# Design review: a nanobody against a Verrucomicrobiota LysM domain-containing protein

The target is a LysM domain-containing protein from a Verrucomicrobiota bacterium.

Target sequence: MLAKIARKLKTTPELIMRMNNMSGTMLRIGDHLLVSHPDFSMIVQRKANSVVLLNHGAFFKQYHVLEAKLPGKQPAKISAKVAETMAWKDGKRVGVGSKEYLSSTRWIRLAGASGYTLYSVPDSAHPNLDQPPPPTGLGLAASDLEELSSLVKNGLAVTITD

Starting nanobody, numbered sequentially along the chain: QVQLVESGGGLVQAGGSLRLSCAASGSTISTGATGWYRQAPGKQRELVATILAFDITNYADSVKGRFTISRDNAKNTVYLQMNSLKPEDTAVYYCRHAEAVGLDYLDYWGQGTQVTVSS

The predicted pose of the binder on its target:
């Protein structure tokens, strides 16, 4: 039911659940379902060690980059897109709908910006390293990537700048 | 109640300059997204320039290198400096401001200011 509703509304089941949980509203199917239509875009600020999520171009939230291993000389500005979100548990990639998904750590892969994978760094909410970090990328707290992965979708615009 | 007041429009000869201002009240522009749009008679409204949170700017190709968008947070005002104006820049220029409210957003438009570029 939720997956069908999310498809009809051109959103994700996770976003519907997060909207309802963040508002304090119990999730209900039908007339009481809280739905929002955000238009997220992302800014990666290399020198500020920051990932910023904008909603309709306005500031929504800032996430800190805890560690960075970036490719060599880079253009001042790169236009990229979210290619996929990935879920990892105990060294294995897991899928949406699997038992392990809710406890998985999340990564975000970008298209058009090789070497800018957003990978998880263990934190108190997700203390285990479920996948070794990639050779290049940006490390964010695992709980931050869990939230980001629930808000973004494939094709979301990403601007990478200094 | 958010209000946007545009000013700085007028008549100018080709090659001249104008600076448009968009003063906001009831909302803080530093964390929001502000843009300039224009509409020529019989045409659709088109994006000219935007300044987003963290001063990320974008420009339409037709104005790149000639127009500069900027923001003065102390005056809560966004500017569009228009240089090397051409007759095709003739339009009503509108200020648009958006702010996020949780997972929603609010979208505001000014009344517009006329820019006329004579040949």
């Amino acid at each position: 039911m939720l997956a069908k509703i999310a498809r009809k509304l051109k959103t994700t089941p996770e976003l519907i659940m997060r909207m309802n949980n963040m508002s304090g509203t119990m999730l209900r199917i039908g007339d009481h379902l809280l739905v929002s239509h955000p238009d997220f875009s992302m800014i990666v600020q290399r020198k500020a060690n920051s990932v910023v999520l904008l909603n309709h171009g306005a500031f929504f939230k800032q996430y800190h980059v805890l560690e960075a291993k970036l490719p060599g000389k880079q253009p001042a500005k790169i236009s990229a897109k979210v290619a996929e979100t990935m879920a990892w548990k105990d060294g294995k990639r897991v899928g949406v709908g699997s038992k392990e998904y809710l406890s998985s750590t999340r990564w975000i892969r970008l298209a058009g910006a090789s070497g800018y994978t957003l990978y998880s760094v263990p934190d108190s909410a997700h203390p285990n390293l479920d996948q070794p970090p990639p050779p290049t990328g940006l490390g964010l707290a695992a709980s931050d990537l869990e939230e980001l992965s629930s808000l973004v979708k494939n094709g979301l615009a990403v601007t990478i700048t200094d | 109640q958010v209000q946007l007041v545009e000013s700085g429009g007028g008549l100018v000869q080709a090659g001249g300059s104008l600076r448009l201002s968009c003063a906001a009240s009831g909302s803080t522009i530093s964390t929001g997204a502000t843009g300039w749009y224009r509409q020529a008679p019989g045409k659709q409204r088109e994006l000219v320039a935007t300044i987003l949170a963290f001063d990320i700017t974008n420009y339409a190709d037709s104005v790149k290198g000639r127009f500069t968008i900027s923001r003065d947070n102390a005056k809560n005002t966004v500017y569009l400096q228009m240089n090397s104006l051409k007759p095709e820049d003739t339009a009503v220029y509108y200020c648009r401001h958006a702010e996020a409210v949780g997972l929603d957003y609010l979208d505001y438009w000014g009344q517009g200011t006329q820019v006329t570029v004579s040949s």

Nothing here is measured in a lab: every structure and every outcome is a computed prediction.

## CDR3 beside target residues 55 to 60

The first mutant, A100R in the binder's CDR3, is expected to hurt. In the parent sequence, A100 only grazes target A58 and F59, and with arginine there the nanobody cannot be placed on the target with confidence. A long, charged side chain may be hard to accommodate so close to this nonpolar stretch of strand, although there is no reliable structure to confirm that. Alanine stays.

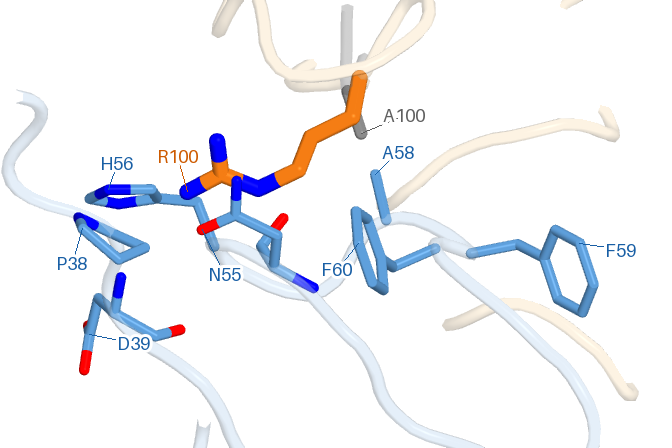
A100R is laid onto the parent's pose near target N55, H56, A58, F59 and F60, with the old side chain in gray, the new one in orange and target residues in blue. In every panel, a dashed line is a polar contact in that particular model; the text counts only contacts that most of the models share.

G102Y, two positions further along the loop, is a predicted loss. The glycine makes only faint contact with target N55 and F60, and the tyrosine mutant has no dependable binding pose. Glycine can adopt backbone angles that other residues find costly, so the trouble may lie in the shape of the loop.

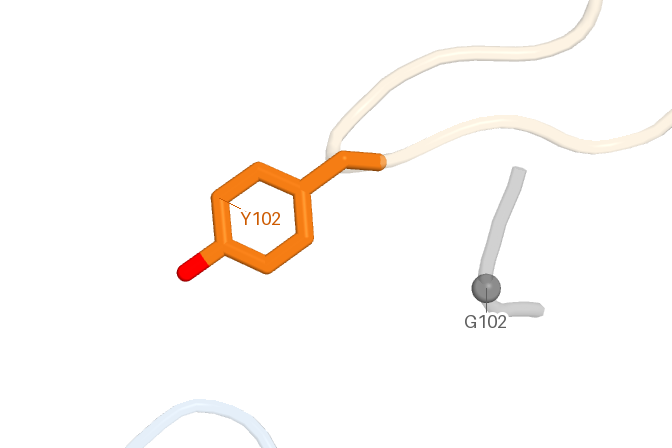
G102Y is overlaid on the parent's pose, with no target residue near enough to be drawn.

Isoleucine at the same position, G102I, is also expected to hurt. Again the light contact with target N55 and F60 gives way to an uncertain placement. Since an aromatic and a branched aliphatic side chain both do worse, the likely requirement is glycine's small size or its flexibility. The starting design remains the parent sequence.

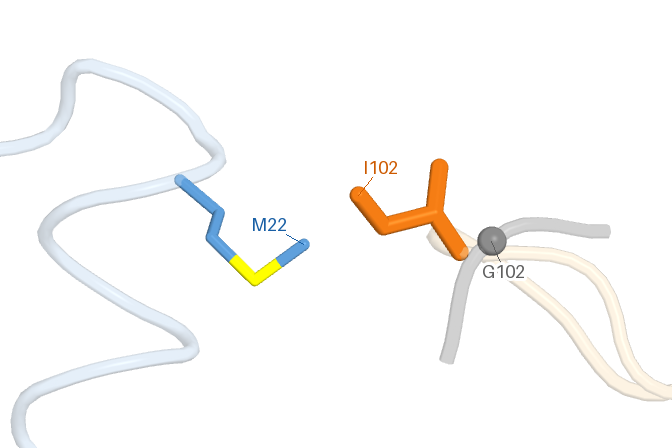
G102I is superimposed on the parent's pose, with target M22 drawn.

## CDR2 against the target's strands

In CDR2, L52Q brings a predicted gain. The leucine rests against target L54 and G57, whereas the glutamine keeps only G57. Its neighbours pick up contacts, however: binder A53 now meets target A58, and binder F54 reaches target L54. One reading is that glutamine, which is unbranched near the backbone and more flexible than leucine, lets the rest of the loop settle against the strands. This mutant becomes the parent sequence.

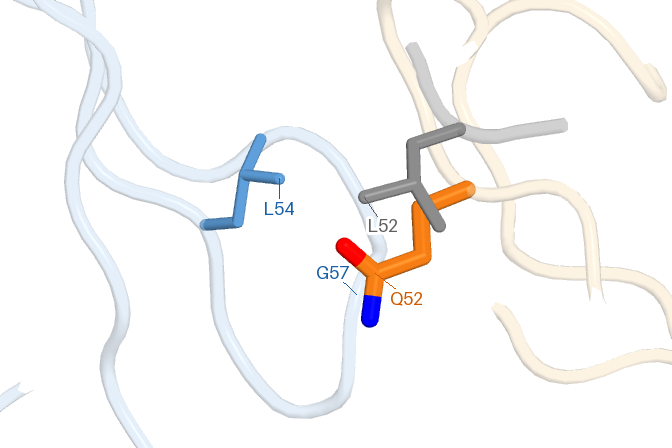
L52Q is shown with target L54 and G57.

F54M, in the same loop, leaves the prediction essentially unchanged. The phenylalanine spreads over target I43, Q45, V52, L54 and F59, a largely hydrophobic patch, while methionine retains only Q45 and V52. Elsewhere, binder D104 gains a hydrogen bond to target S36. That bond may offset the lost packing, or a sizeable nonpolar side chain may be sufficient here. With no advantage to the change, F54 is kept.

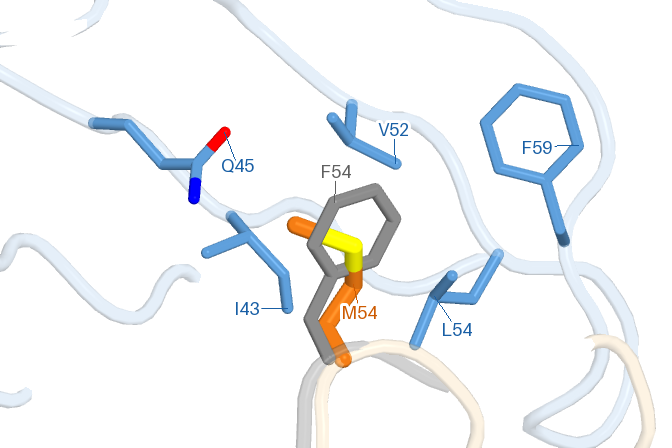
F54M is shown among target I43, Q45, V52, L54 and F59.

## Where the loops meet target G57, A58 and F59

The CDR3 mutation E99V is predicted to be neutral. Glutamate and valine both just brush target A58, so exchanging a negative charge for a nonpolar group creates no new packing. The side chain appears to contribute little to the interface, and the parent sequence keeps E99.

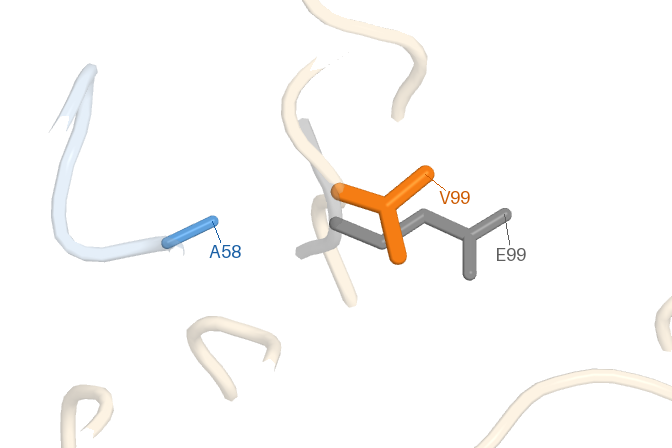
E99V is shown beside target A58.

A predicted loss follows from G32K in CDR1. The glycine lies in marginal contact with target G57 and A58, and the lysine mutant yields no trustworthy pose. Binder T31, next door, forms a backbone hydrogen bond with target F59, so the two main chains run close together here. There may be too little room for a long, charged side chain, and G32 stays.

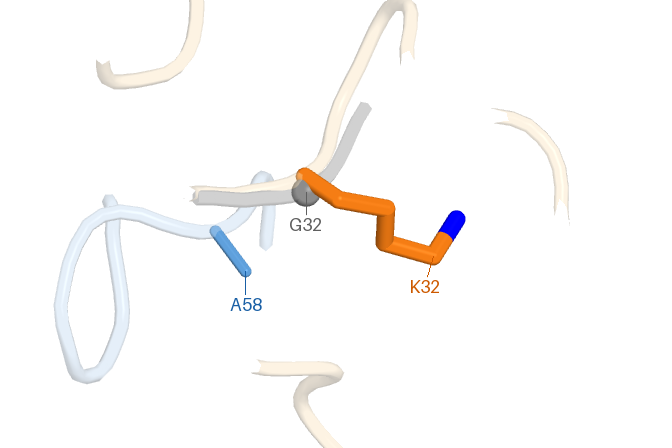
G32K is laid onto the parent's pose next to target A58.

T31W, also in CDR1, makes no appreciable difference to the prediction. The backbone-to-backbone hydrogen bond with target F59 survives, and the tryptophan adds packing against that same residue. Because the extra contact brings no benefit, this position probably contributes mainly through its backbone, which either residue can supply. The mutation is not carried forward.

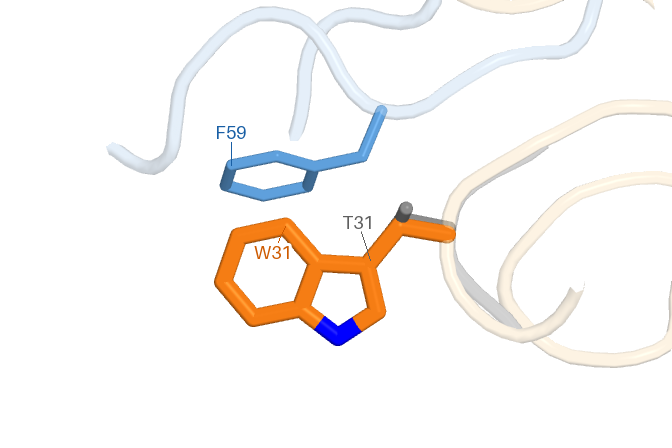
T31W is shown against target F59.

Back in CDR2, A53N is expected to hurt badly. The alanine nestles among target L54, A58 and F59 while its backbone forms a hydrogen bond with that of target G57. With asparagine, no convincing complex emerges. A larger, polar amide probably fits poorly in a nonpolar space suited to a methyl group, and any displacement could strain the backbone bond too. The parent sequence retains A53.

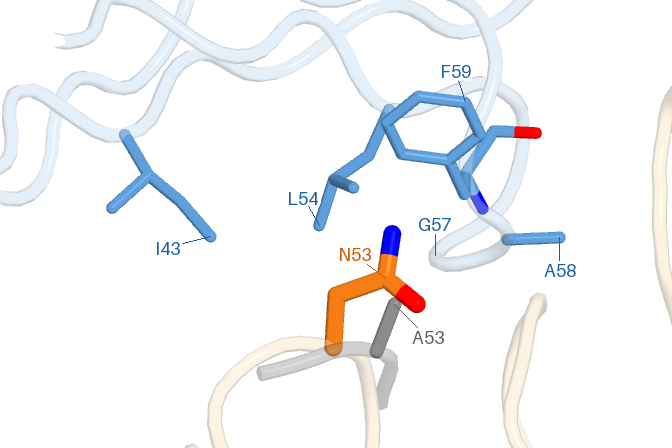
A53N is overlaid on the parent's pose amid target I43, L54, G57, A58 and F59.

## CDR3 and the surface around target F60

L103F in CDR3 is expected to help. The leucine contacts target L15, M19 and F60, and its backbone forms a hydrogen bond to target N55. Phenylalanine preserves all of these, extends the packing to target M22, F40 and L151, and adds a backbone hydrogen bond to target S36. Aromatic, methionine and leucine side chains are good partners for a phenyl ring, which seems to fill this hydrophobic site more completely. F103 joins Q52 in the parent sequence.

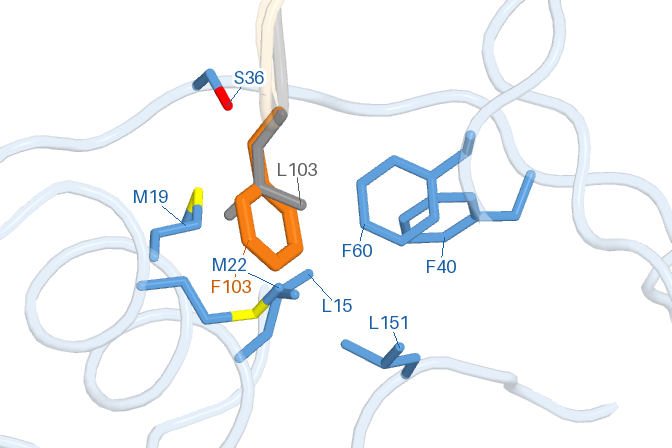
L103F is shown with target L15, M19, M22, S36, F40, F60 and L151.

## CDR2 around target L54

Q52H in CDR2 produces a large predicted loss. Histidine touches target G57 just as glutamine does, but binder A53 loses its contact with target A58. That contact is also missing with the original leucine, which suggests that glutamine seats the loop better than either leucine or a rigid ring. Even so, so modest a change in contacts does not account for the size of the loss. Q52 remains.

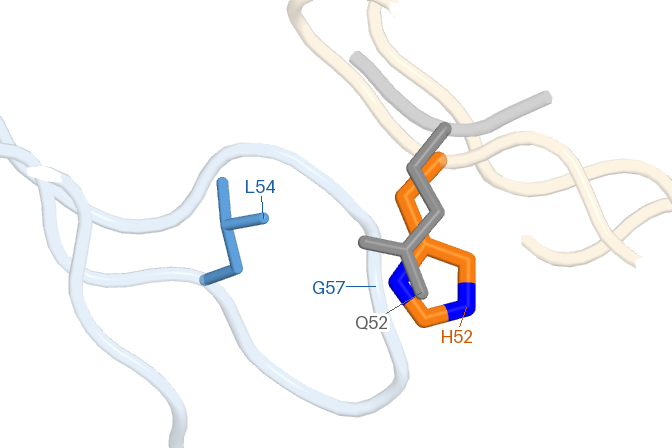
Q52H is shown next to target L54 and G57.

Shortening binder F54 to alanine, F54A, is expected to do serious harm. The mutation removes the ring that covers target I43, Q45, V52, L54 and F59, and the nanobody's placement becomes unreliable. Taken with the neutral methionine mutant, this implies that the position needs hydrophobic bulk, though not necessarily an aromatic ring. Phenylalanine is retained.

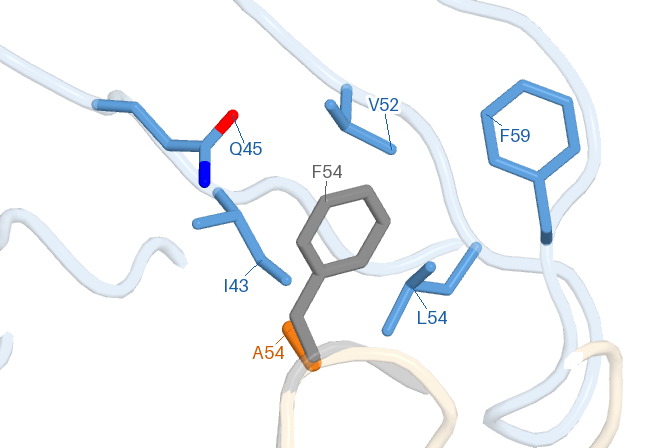
F54A is superimposed on the parent's pose with target I43, Q45, V52, L54 and F59.

## Contacts with target H56 and I43

With Y105T in CDR3, the prediction holds about level. Threonine lies against target H56 as the tyrosine does, although neighbouring binder D104 loses its backbone hydrogen bond to target N55. Neither the aromatic ring nor that bond appears essential in this setting. The parent sequence keeps Y105.

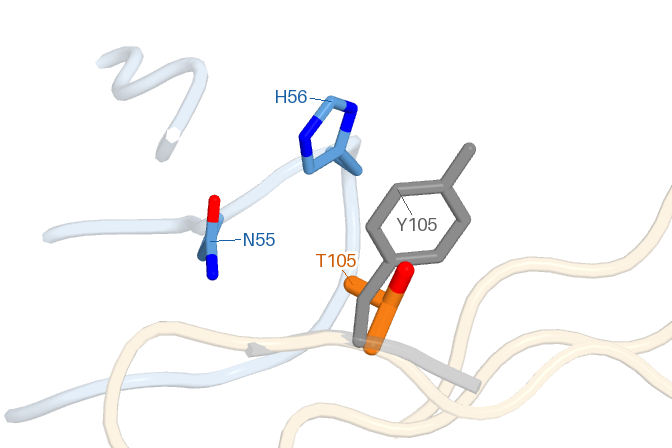
Y105T is shown near target N55 and H56.

The CDR2 mutant I56W comes out as a large predicted loss. Isoleucine makes a compact aliphatic contact with target I43, whereas tryptophan leaves the complex without a well-defined arrangement. Both residues are hydrophobic, so size or shape is the likelier cause: the broad indole may not fit against the strand without shifting the loop. I56 stays.

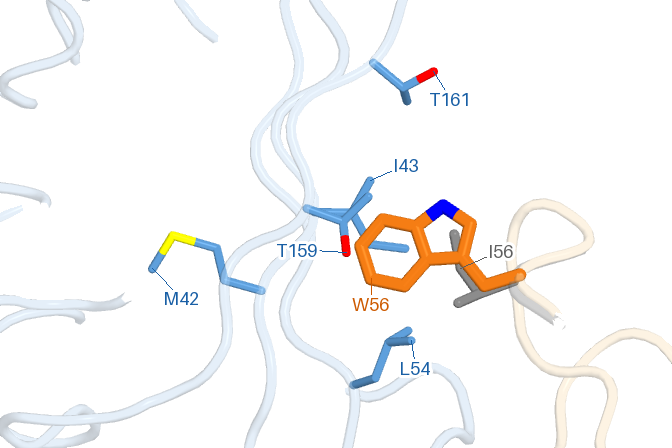
I56W is laid onto the parent's pose near target M42, I43, L54, T159 and T161.

A98I, near the start of CDR3, gives a predicted gain. Alanine scarcely reaches target A58, while isoleucine makes proper contact with H56 in the adjoining target loop. Binder A100 also comes to rest against target A58. The larger nonpolar side chain may close a gap and steady CDR3 against this part of the target. The mutation is carried forward.

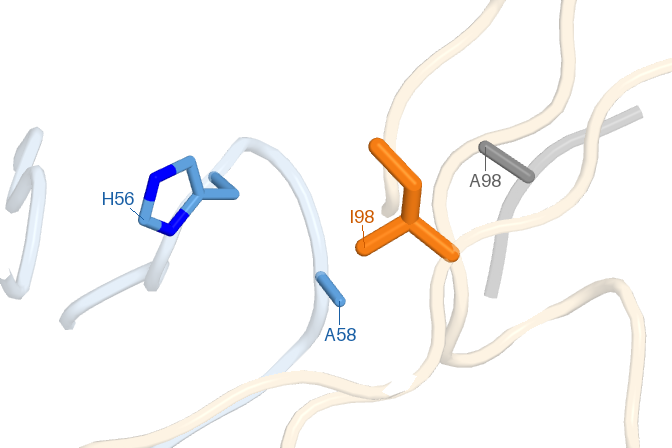
A98I is shown with target H56 and A58.

## The whole interface

The best design overall combines L52Q, L103F and A98I. It represents a large predicted gain over the starting nanobody, and its interface is modelled with moderate confidence.

Final sequence: QVQLVESGGGLVQAGGSLRLSCAASGSTISTGATGWYRQAPGKQRELVATIQAFDITNYADSVKGRFTISRDNAKNTVYLQMNSLKPEDTAVYYCRHIEAVGFDYLDYWGQGTQVTVSS

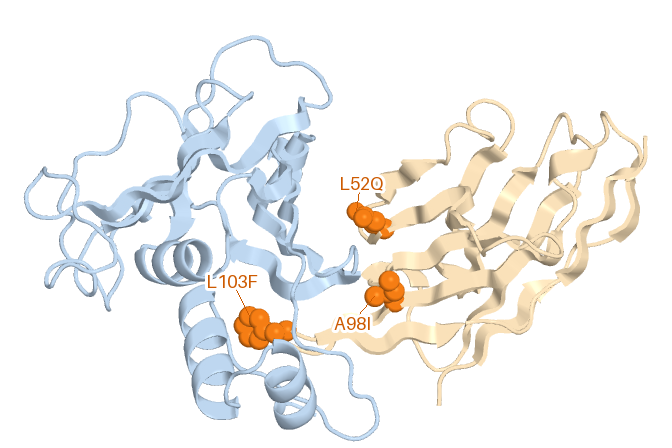
The whole final complex is shown with the target in pale blue, the binder in pale orange and the side chains changed by L52Q, A98I and L103F as orange spheres.

The predictions favor a binder with bulky hydrophobic side chains at positions 54 and 103. Binder F54 covers target I43, Q45, V52, L54 and F59, and methionine is tolerated in its place. At 103, phenylalanine is preferred to leucine. In the final model it lies against target F40, F60 and L151, with a backbone hydrogen bond to target N55. Its contacts with target L15, M19, M22 and S36 do not persist there and deserve less weight.

Around these anchors, the favored design fits closely over target H56 to F59. Binder T31 and A53 make backbone hydrogen bonds to target F59 and G57, respectively. Glutamine is the best of the residues tried at binder position 52, and isoleucine suits both position 98, against target H56, and position 56, against target I43. Binder positions 31, 99 and 105 look more forgiving, although that judgement rests on a single mutant each.

The predictions argue against shrinking binder F54 to alanine, or placing histidine at 52 or tryptophan at 56. They also favor keeping binder G32, A53, A100 and G102 small, since every larger residue tried at those positions is expected to hurt. Light contact alone is a poor guide to spare room on this target: among the binder's lightly touching glycines and alanines that are mutated, only A98 shows a predicted gain from a bigger side chain.